The binder covers a mostly helical surface of a DUF1844 domain-containing protein, where hydrophobic side chains lie among acidic and other polar ones.

Target: MSNTPDPENSRTNKTNEAGQEKLAELDRLRNEILSSSPEIVIANHCFGLFELAAIYLSDSPPRLRDATLAIDALAGLAGSIKGRLGEYELEILDGISQLRLAFVQMSTLSTETAKTD

Starting antibody Fv: VH: EVQLQESGPSLVKPSQTLSLTCSVTGDSITNDYWSWIRKFPGNKLEYMGYIYLDGIRFYHPSLKSRISITRDTSKNQYYLQLNSVTTEDTATYYCASGRPEVWGAGTTVTVSS VL: DIVLTQSPATLSVTPGDSVSLSCRASQSVLHYVHWYQQKSHESPRLLIKYASELHSGIPSRFSGSGSGTDFTLSINSVETEDFGMYFCQQALVFINTFGGGTKLEIK

Backbone model:
Amino acid sequence: MSNTPDPENSRTNKTNEAGQEKLAELDRLRNEILSSSPEIVIANHCFGLFELAAIYLSDSPPRLRDATLAIDALAGLAGSIKGRLGEYELEILDGISQLRLAFVQMSTLSTETAKTD
Amino acid sequence: EVQLQESGPSLVKPSQTLSLTCSVTGDSITNDYWSWIRKFPGNKLEYMGYIYLDGIRFYHPSLKSRISITRDTSKNQYYLQLNSVTTEDTATYYCASGRPEVWGAGTTVTVSS
Amino acid sequence: DIVLTQSPATLSVTPGDSVSLSCRASQSVLHYVHWYQQKSHESPRLLIKYASELHSGIPSRFSGSGSGTDFTLSINSVETEDFGMYFCQQALVFINTFGGGTKLEIK
Repeated sequence: MSNTPDPENSRTNKTNEAGQEKLAELDRLRNEILSSSPEIVIANHCFGLFELAAIYLSDSPPRLRDATLAIDALAGLAGSIKGRLGEYELEILDGISQLRLAFVQMSTLSTETAKTD
Repeated sequence: EVQLQESGPSLVKPSQTLSLTCSVTGDSITNDYWSWIRKFPGNKLEYMGYIYLDGIRFYHPSLKSRISITRDTSKNQYYLQLNSVTTEDTATYYCASGRPEVWGAGTTVTVSS
Repeated sequence: DIVLTQSPATLSVTPGDSVSLSCRASQSVLHYVHWYQQKSHESPRLLIKYASELHSGIPSRFSGSGSGTDFTLSINSVETEDFGMYFCQQALVFINTFGGGTKLEIK
């Protein structure tokens, strides 16, 4: 009915524009994933788990139980899809190996330094 | 602000080991990624590997048999060691923080008889 | 390996021109592309993160766009200090790769 511009009309248009931009952003994200090979998307998630485990190990004191959860999740994921990640499989396995080495180092240092009282 | 500076020899003979030092100021090398990247003649860049947080190392698969990245946290320095070099390893070597975010000035290494 | 192909290899322009540099990935890297500038005798400088995120301290005449396989770095009104090499990089997984670079030079 009203074609008269007013503050409420401007505010309504801004809210609708934000909603439309968010829906368009979500559609772009969905299409980005669907246009990508699942191997690359899954490898990126594995890299995220690698980083998570490393962050837990880096805390003072190291969060060893939480790091074990992340390492086991990554190893379980890699094991359940063995042979299906192409060139990324070796990188993921190498990452797991490096995390396990770091875990042993942090576990040993934590035990030795914590027993000085 | 983070600053990185590479140092080491500019000439290395084939079959020898290339050893470089990255000296870091403005942040601790126990935070974030600390990388080595090289640029070949012809502007091709190669991400060689990194040391992450409390010593997690990751190397490019093609270099894994002859590369080592180590550190000395008391000096806030980290190091590149590349064994059994050939003329194909002639490049400008950069150290860098993050993935990467801040780069060092670079040091040119020639591998020649 | 994910191959990044940058084009053109060389771009000759006059200061004040607006330009676009292309980076094409051999397979989707989602939005995980970074852009770097390297001037002669200087270290590389990060310009753009994650395809479109302007890095702190970088002039607003630089912008990035794209996702998946096709990415663009745009420079609005090139300044004399902008001449040099430009590299894209994918940062999706454990080992990253770089494009071959575009040289931006004065016409």

Binder residues carry HC (heavy chain) or LC (light chain) and are numbered sequentially along each chain; unprefixed residues are the target's. All structures and outcomes here are predictions, untested by experiment. Each variant is built on the running best, initially the starting design.

## Variant 1

Q: HC Y33 hydrogen-bonds to E51, and LC L30 rests against E32. Would HC Y33→R/LC L30→F bind better or worse than the running best?

A: Far worse, by prediction. No reliable pose emerges, and neither mutation can be blamed individually.

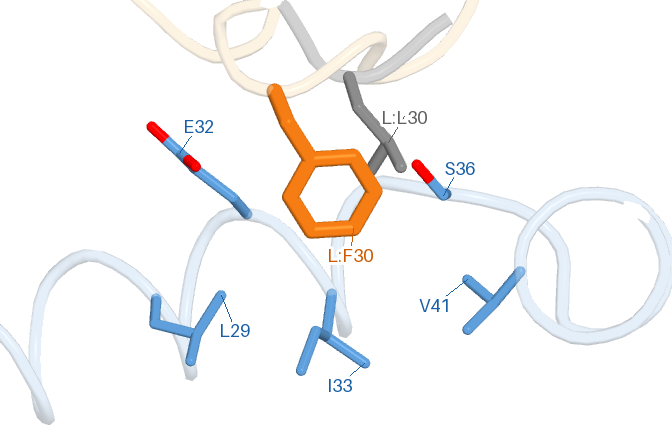
LC L30→F near L29, E32, I33, S36 and V41, with the old side chain gray, the new orange and target residues blue. Each close-up shows one of several predicted models, with close polar atoms joined by dashes; a bond that most other predictions lack is treated as absent in the text.

## Variant 2

Q: LC F94 nestles against F47, F50, E91 and I92. Does LC F94→N give the target a stronger partner?

A: No, a much weaker one is predicted, with no dependable pose. Small, polar asparagine probably cannot cover this aromatic patch.

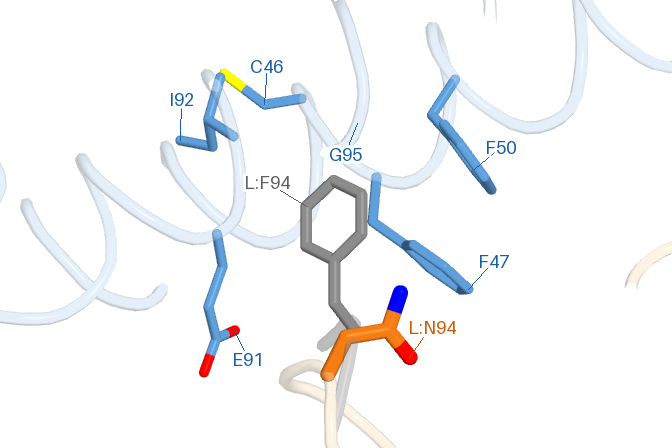
LC F94→N, overlaid on the earlier pose, near F47, F50, E91 and I92.

## Variant 3

Q: LC S28 hydrogen-bonds to S36. Would skipping LC S28→K mean missing a better binder?

A: No, predicted binding declines sharply. The pose becomes uncertain; lysine may be too long for this close polar contact.

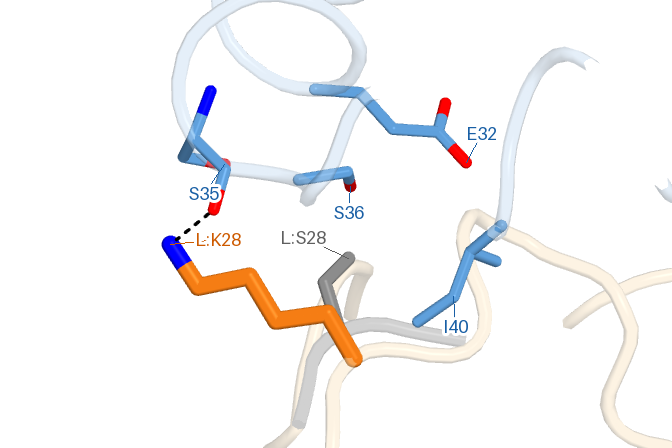
LC S28→K near E32, S35, S36 and I40.

## Variant 4

Q: HC R57 only grazes Q98. Does HC R57→T damage binding?

A: It does; modelled binding suffers. A backbone hydrogen bond to Q98 appears, but HC F58 loses contact with E91 and LC D1 its bond to E87, which may outweigh the gain.

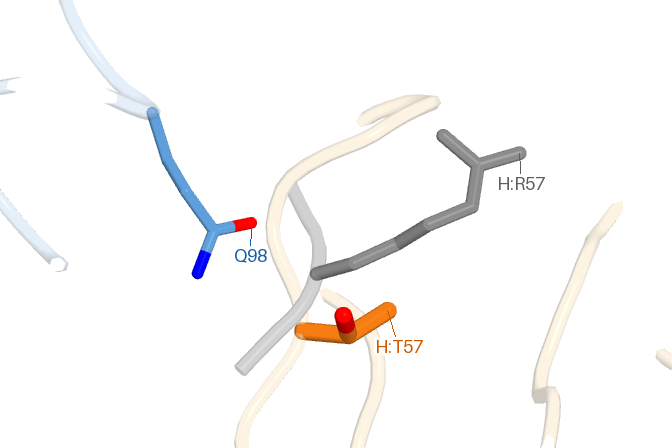
HC R57→T beside Q98.

## Variant 5

Q: In CDR-H2, HC Y52 contacts F50, E51 and A54, while HC I56 contacts F50, A54 and A102. Does HC Y52→T/HC I56→H reduce binding?

A: Yes, greatly in the prediction, leaving no credible pose. Together the mutations probably strip away hydrophobic packing around F50 and A54.

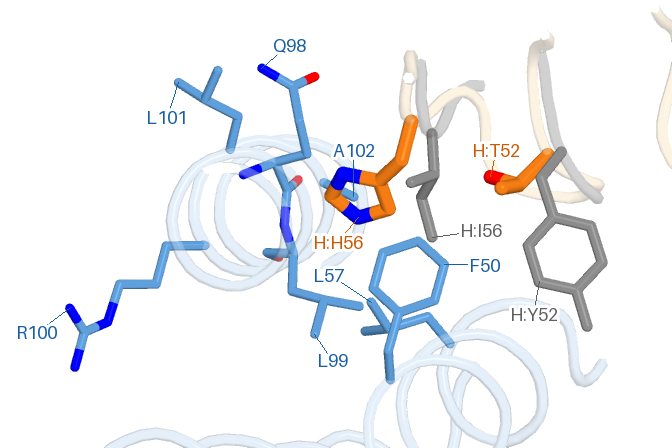
HC Y52→T/HC I56→H, overlaid on the earlier pose, near F50, L57, Q98 and A102.

## Variant 6

Q: HC L53 lies against A54, I55 and S58. What's the verdict on HC L53→Y?

A: Unfavorable: much weaker predicted binding. The binder cannot be placed reliably, perhaps because tyrosine is too bulky here.

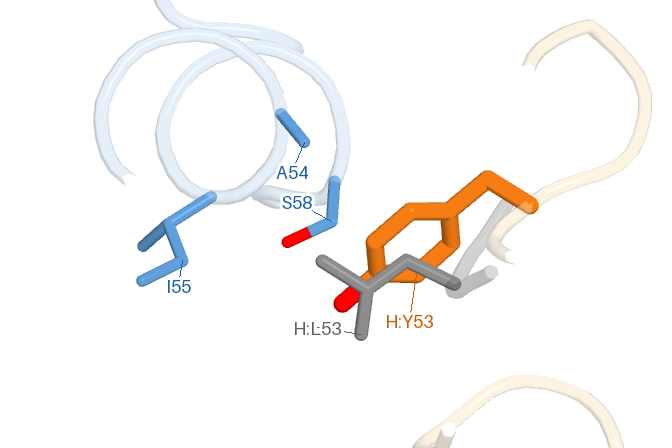
HC L53→Y, overlaid on the earlier pose, near A54, I55 and S58.

## Variant 7

Q: LC L92 touches I40 and N44, with a backbone hydrogen bond to the latter. Would LC L92→K bind better or worse?

A: Far worse, as computed, with no settled pose. Burying a charge in leucine's place is probably costly.

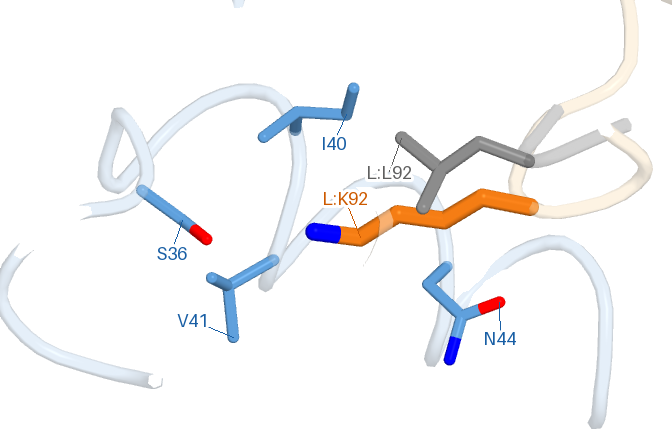
LC L92→K near S36, I40, V41 and N44.

## Variant 8

Q: HC G55, in CDR-H2, makes no lasting target contact. Does HC G55→A make a stronger partner?

A: Yes, a stronger one is predicted, and the mutation is carried forward. Alanine meets L101 and A102, its methyl probably filling a small hydrophobic gap. Neighbors gain contacts with S58, Q98 and M106, while several others disappear, including the bond from HC Y33 to E51.

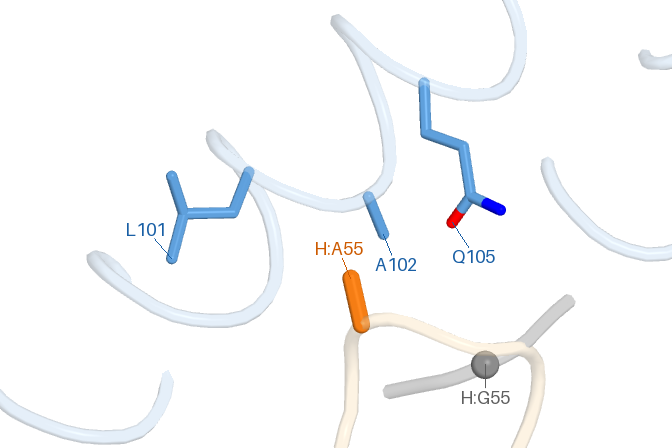
HC G55→A near L101, A102 and Q105, with the old binder overlaid on the new pose.

## Variant 9

Q: LC V93, in CDR-L3, now leans on F47 and Y88. Would skipping LC V93→G mean missing a better binder?

A: Yes, it is predicted to bind better and joins the running best. Glycine only brushes F47 and E91, but LC I95 gains a backbone hydrogen bond to E91. Added flexibility may let the loop settle more comfortably.

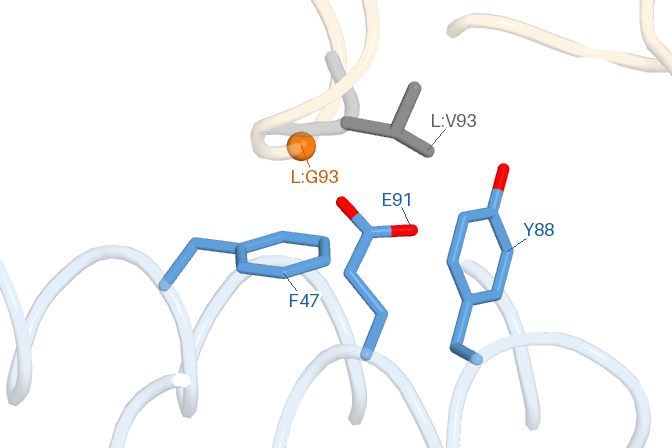
LC V93→G near F47, Y88 and E91.

## Variant 10

Q: LC L30 contacts E32, I40 and N44, and LC I95 has its backbone bond to E91. Does LC L30→F/LC I95→L damage binding?

A: It does; computed binding weakens. Phenylalanine sits against V41 and N44, while leucine scarcely reaches E91. Losing the E91 bond and those from LC H31 to E32 may explain this, although LC framework residues form new bonds to E32.

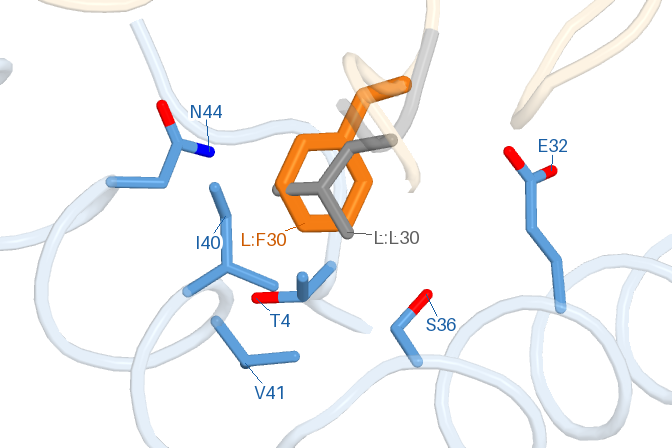
LC L30→F near E32, I40, V41 and N44.

## Variant 11

Q: HC I56 rests on F50 and A102. Does HC I56→L reduce binding?

A: No, predicted binding holds about level, and the running best keeps isoleucine. Leucine also reaches Q98 and L99, but these equally sized hydrophobic residues apparently do the same job.

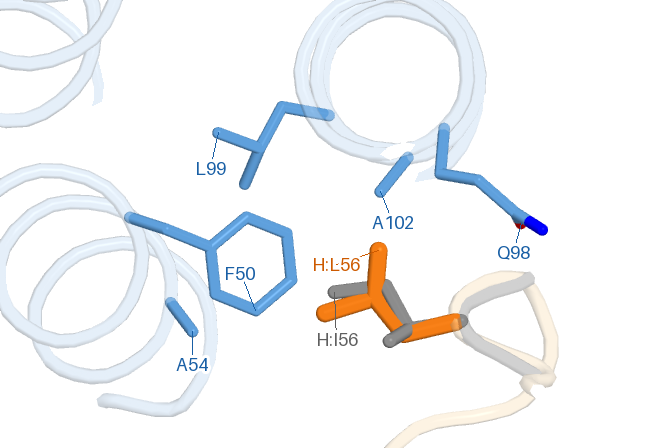
HC I56→L near F50, Q98, L99 and A102.

## Variant 12

Q: HC F58 covers F50, G95 and Q98, and LC S28 bonds to S36. What's the verdict on HC F58→R/LC S28→D?

A: Unfavorable: weaker binding is expected. Arginine hydrogen-bonds to Q98 and the E91 backbone; aspartate keeps the S36 bond and touches I40. These probably cannot repay the lost aromatic packing and LC contacts with E32 and E91.

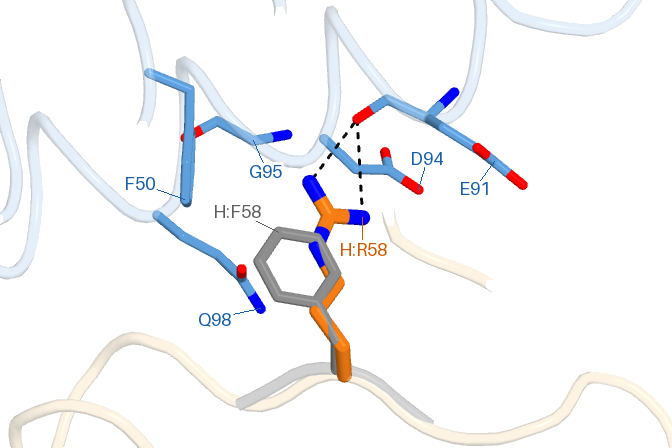
HC F58→R near F50, E91, G95 and Q98.

## Variant 13

Q: LC H31 hydrogen-bonds to E32, and LC I95 to E91. Would LC H31→Y/LC I95→P bind better or worse?

A: Far worse in the model, with no trustworthy pose. Proline lacks a backbone NH and could distort CDR-L3, though tyrosine may also contribute.

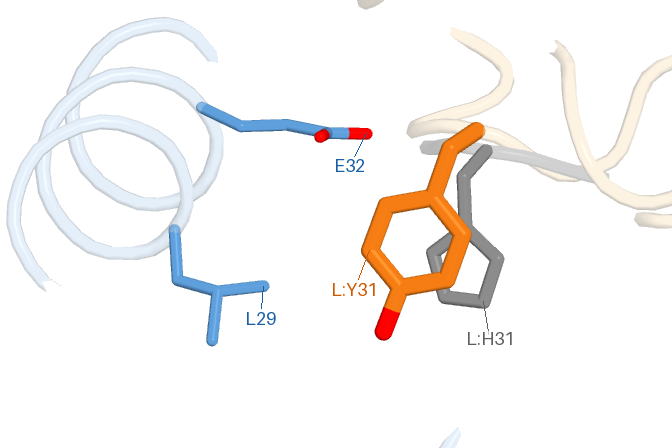
LC H31→Y near target L29 and E32.

## Variant 14

Q: LC Y32 touches and hydrogen-bonds to N44, while LC F94 contacts F47, F50 and E91. Does LC Y32→N/LC F94→H make a stronger partner?

A: Yes, predicted binding strengthens, and both mutations are kept. Asparagine preserves the N44 bond, and histidine retains the ring packing and a backbone bond to E91. Contacts elsewhere shift toward V41, Y88 and D94 and away from E32 and E91, without clearly explaining the gain or singling out either mutation.

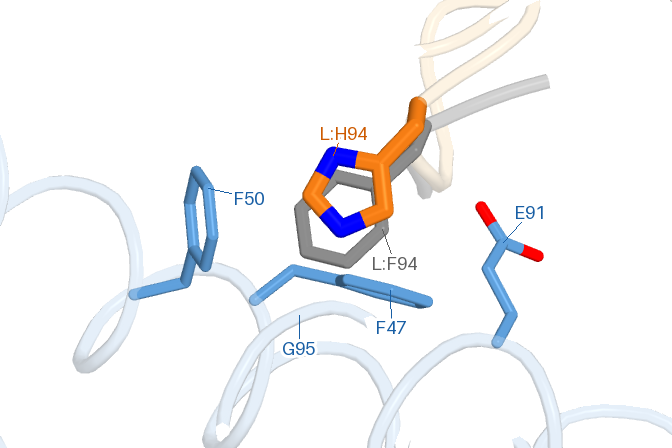
LC F94→H near F47, F50, E91 and G95.

## Variant 15

Q: HC F58 now spans F50, D94, G95 and Q98. Would skipping HC F58→H mean missing a better binder?

A: No, predicted binding declines. Histidine still touches F50 and hydrogen-bonds to D94 and Q98, but leaves G95. A nonpolar ring seems worth more here than extra hydrogen bonds.

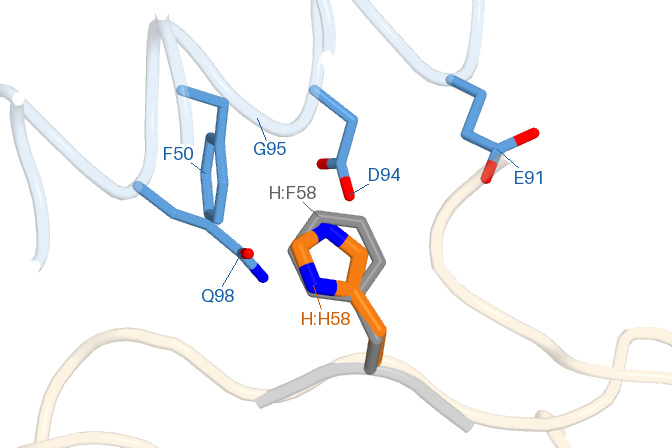
HC F58→H near F50, D94, G95 and Q98.

## Variant 16

Q: HC I56 contacts F50, Q98 and A102, while LC H31 now just skims E32. Does HC I56→V/LC H31→L damage binding?

A: It does; expected binding drops. Valine hardly reaches those three residues, and leucine finds no stable contact. Valine may be too short, though its effect is not isolated.

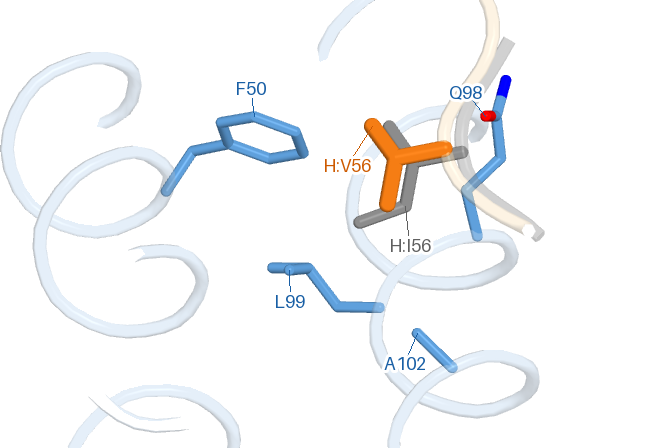
HC I56→V near F50, Q98, L99 and A102.

## Variant 17

Q: HC T30 grazes S58, and HC L53 fits against L57, S58 and M106. Does HC T30→S/HC L53→Y reduce binding?

A: Yes, a large reduction is predicted. Serine makes no persistent contact, while tyrosine keeps leucine's partners and hydrogen-bonds to the L57 and S58 backbones. These contacts don't explain the loss, but tyrosine's earlier result alone makes it the likelier cause.

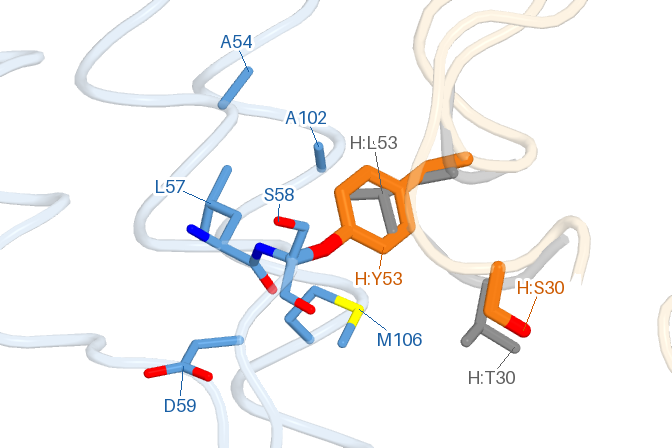
HC T30→S/HC L53→Y near A54, L57, S58 and M106.

## Variant 18

Q: HC Y50 lightly touches target F50, and LC E53 has no regular target contact. What's the verdict on HC Y50→I/LC E53→F?

A: Unfavorable: far weaker computed binding. Neither new residue engages the target; HC R99 gains a salt bridge to E51, and HC F58 loses D94. The contacts leave so large a drop unexplained.

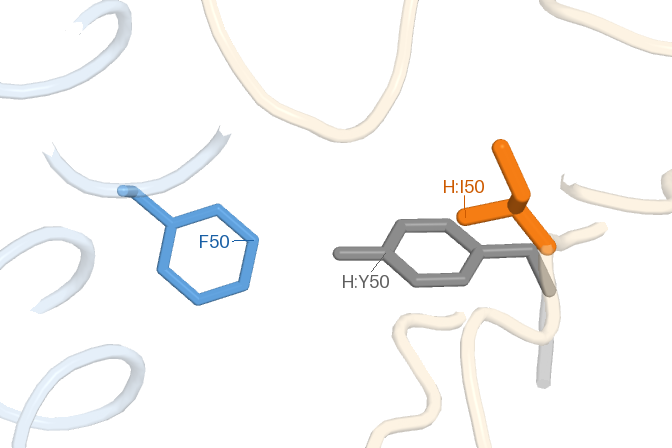
HC Y50→I beside target F50.

## The resulting design

Variant 14 is the overall best, combining HC G55→A/LC Y32→N/LC V93→G/LC F94→H. It is predicted to bind far better than the starting design.

Final sequence: VH: EVQLQESGPSLVKPSQTLSLTCSVTGDSITNDYWSWIRKFPGNKLEYMGYIYLDAIRFYHPSLKSRISITRDTSKNQYYLQLNSVTTEDTATYYCASGRPEVWGAGTTVTVSS VL: DIVLTQSPATLSVTPGDSVSLSCRASQSVLHNVHWYQQKSHESPRLLIKYASELHSGIPSRFSGSGSGTDFTLSINSVETEDFGMYFCQQALGHINTFGGGTKLEIK

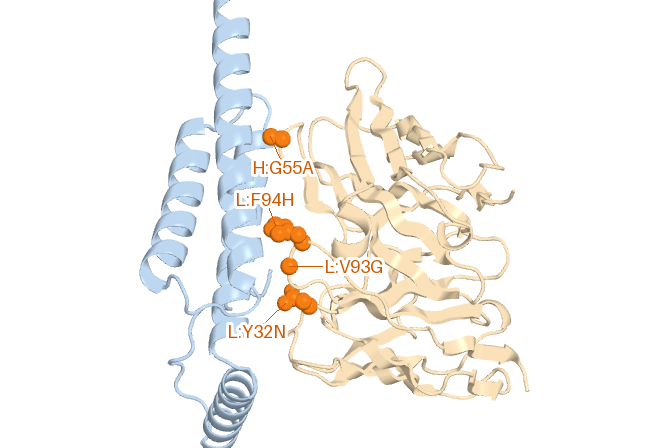
The final complex, with the target pale blue, the binder pale orange and the mutated side chains as orange spheres.

## What this target wants

The predictions favor a hydrophobic CDR-H2: HC Y52 against A54 and S58, leucine at HC 53, alanine at HC 55 against L101 and A102, isoleucine or leucine at HC 56, and phenylalanine at HC 58 over F50 and G95.

On the light chain, they favor leucines at LC 30 and LC 92 around N44, hydrogen bonds from LC S28 to S36 and LC N32 to N44, flexible glycine at LC 93, and a ring at LC 94 against F47 and F50.

They disfavor tyrosine at HC 53, threonine at HC 57, polar replacements at HC 58, asparagine at LC 94 and, despite the target's acidic residues, lysine at LC 28 or LC 92.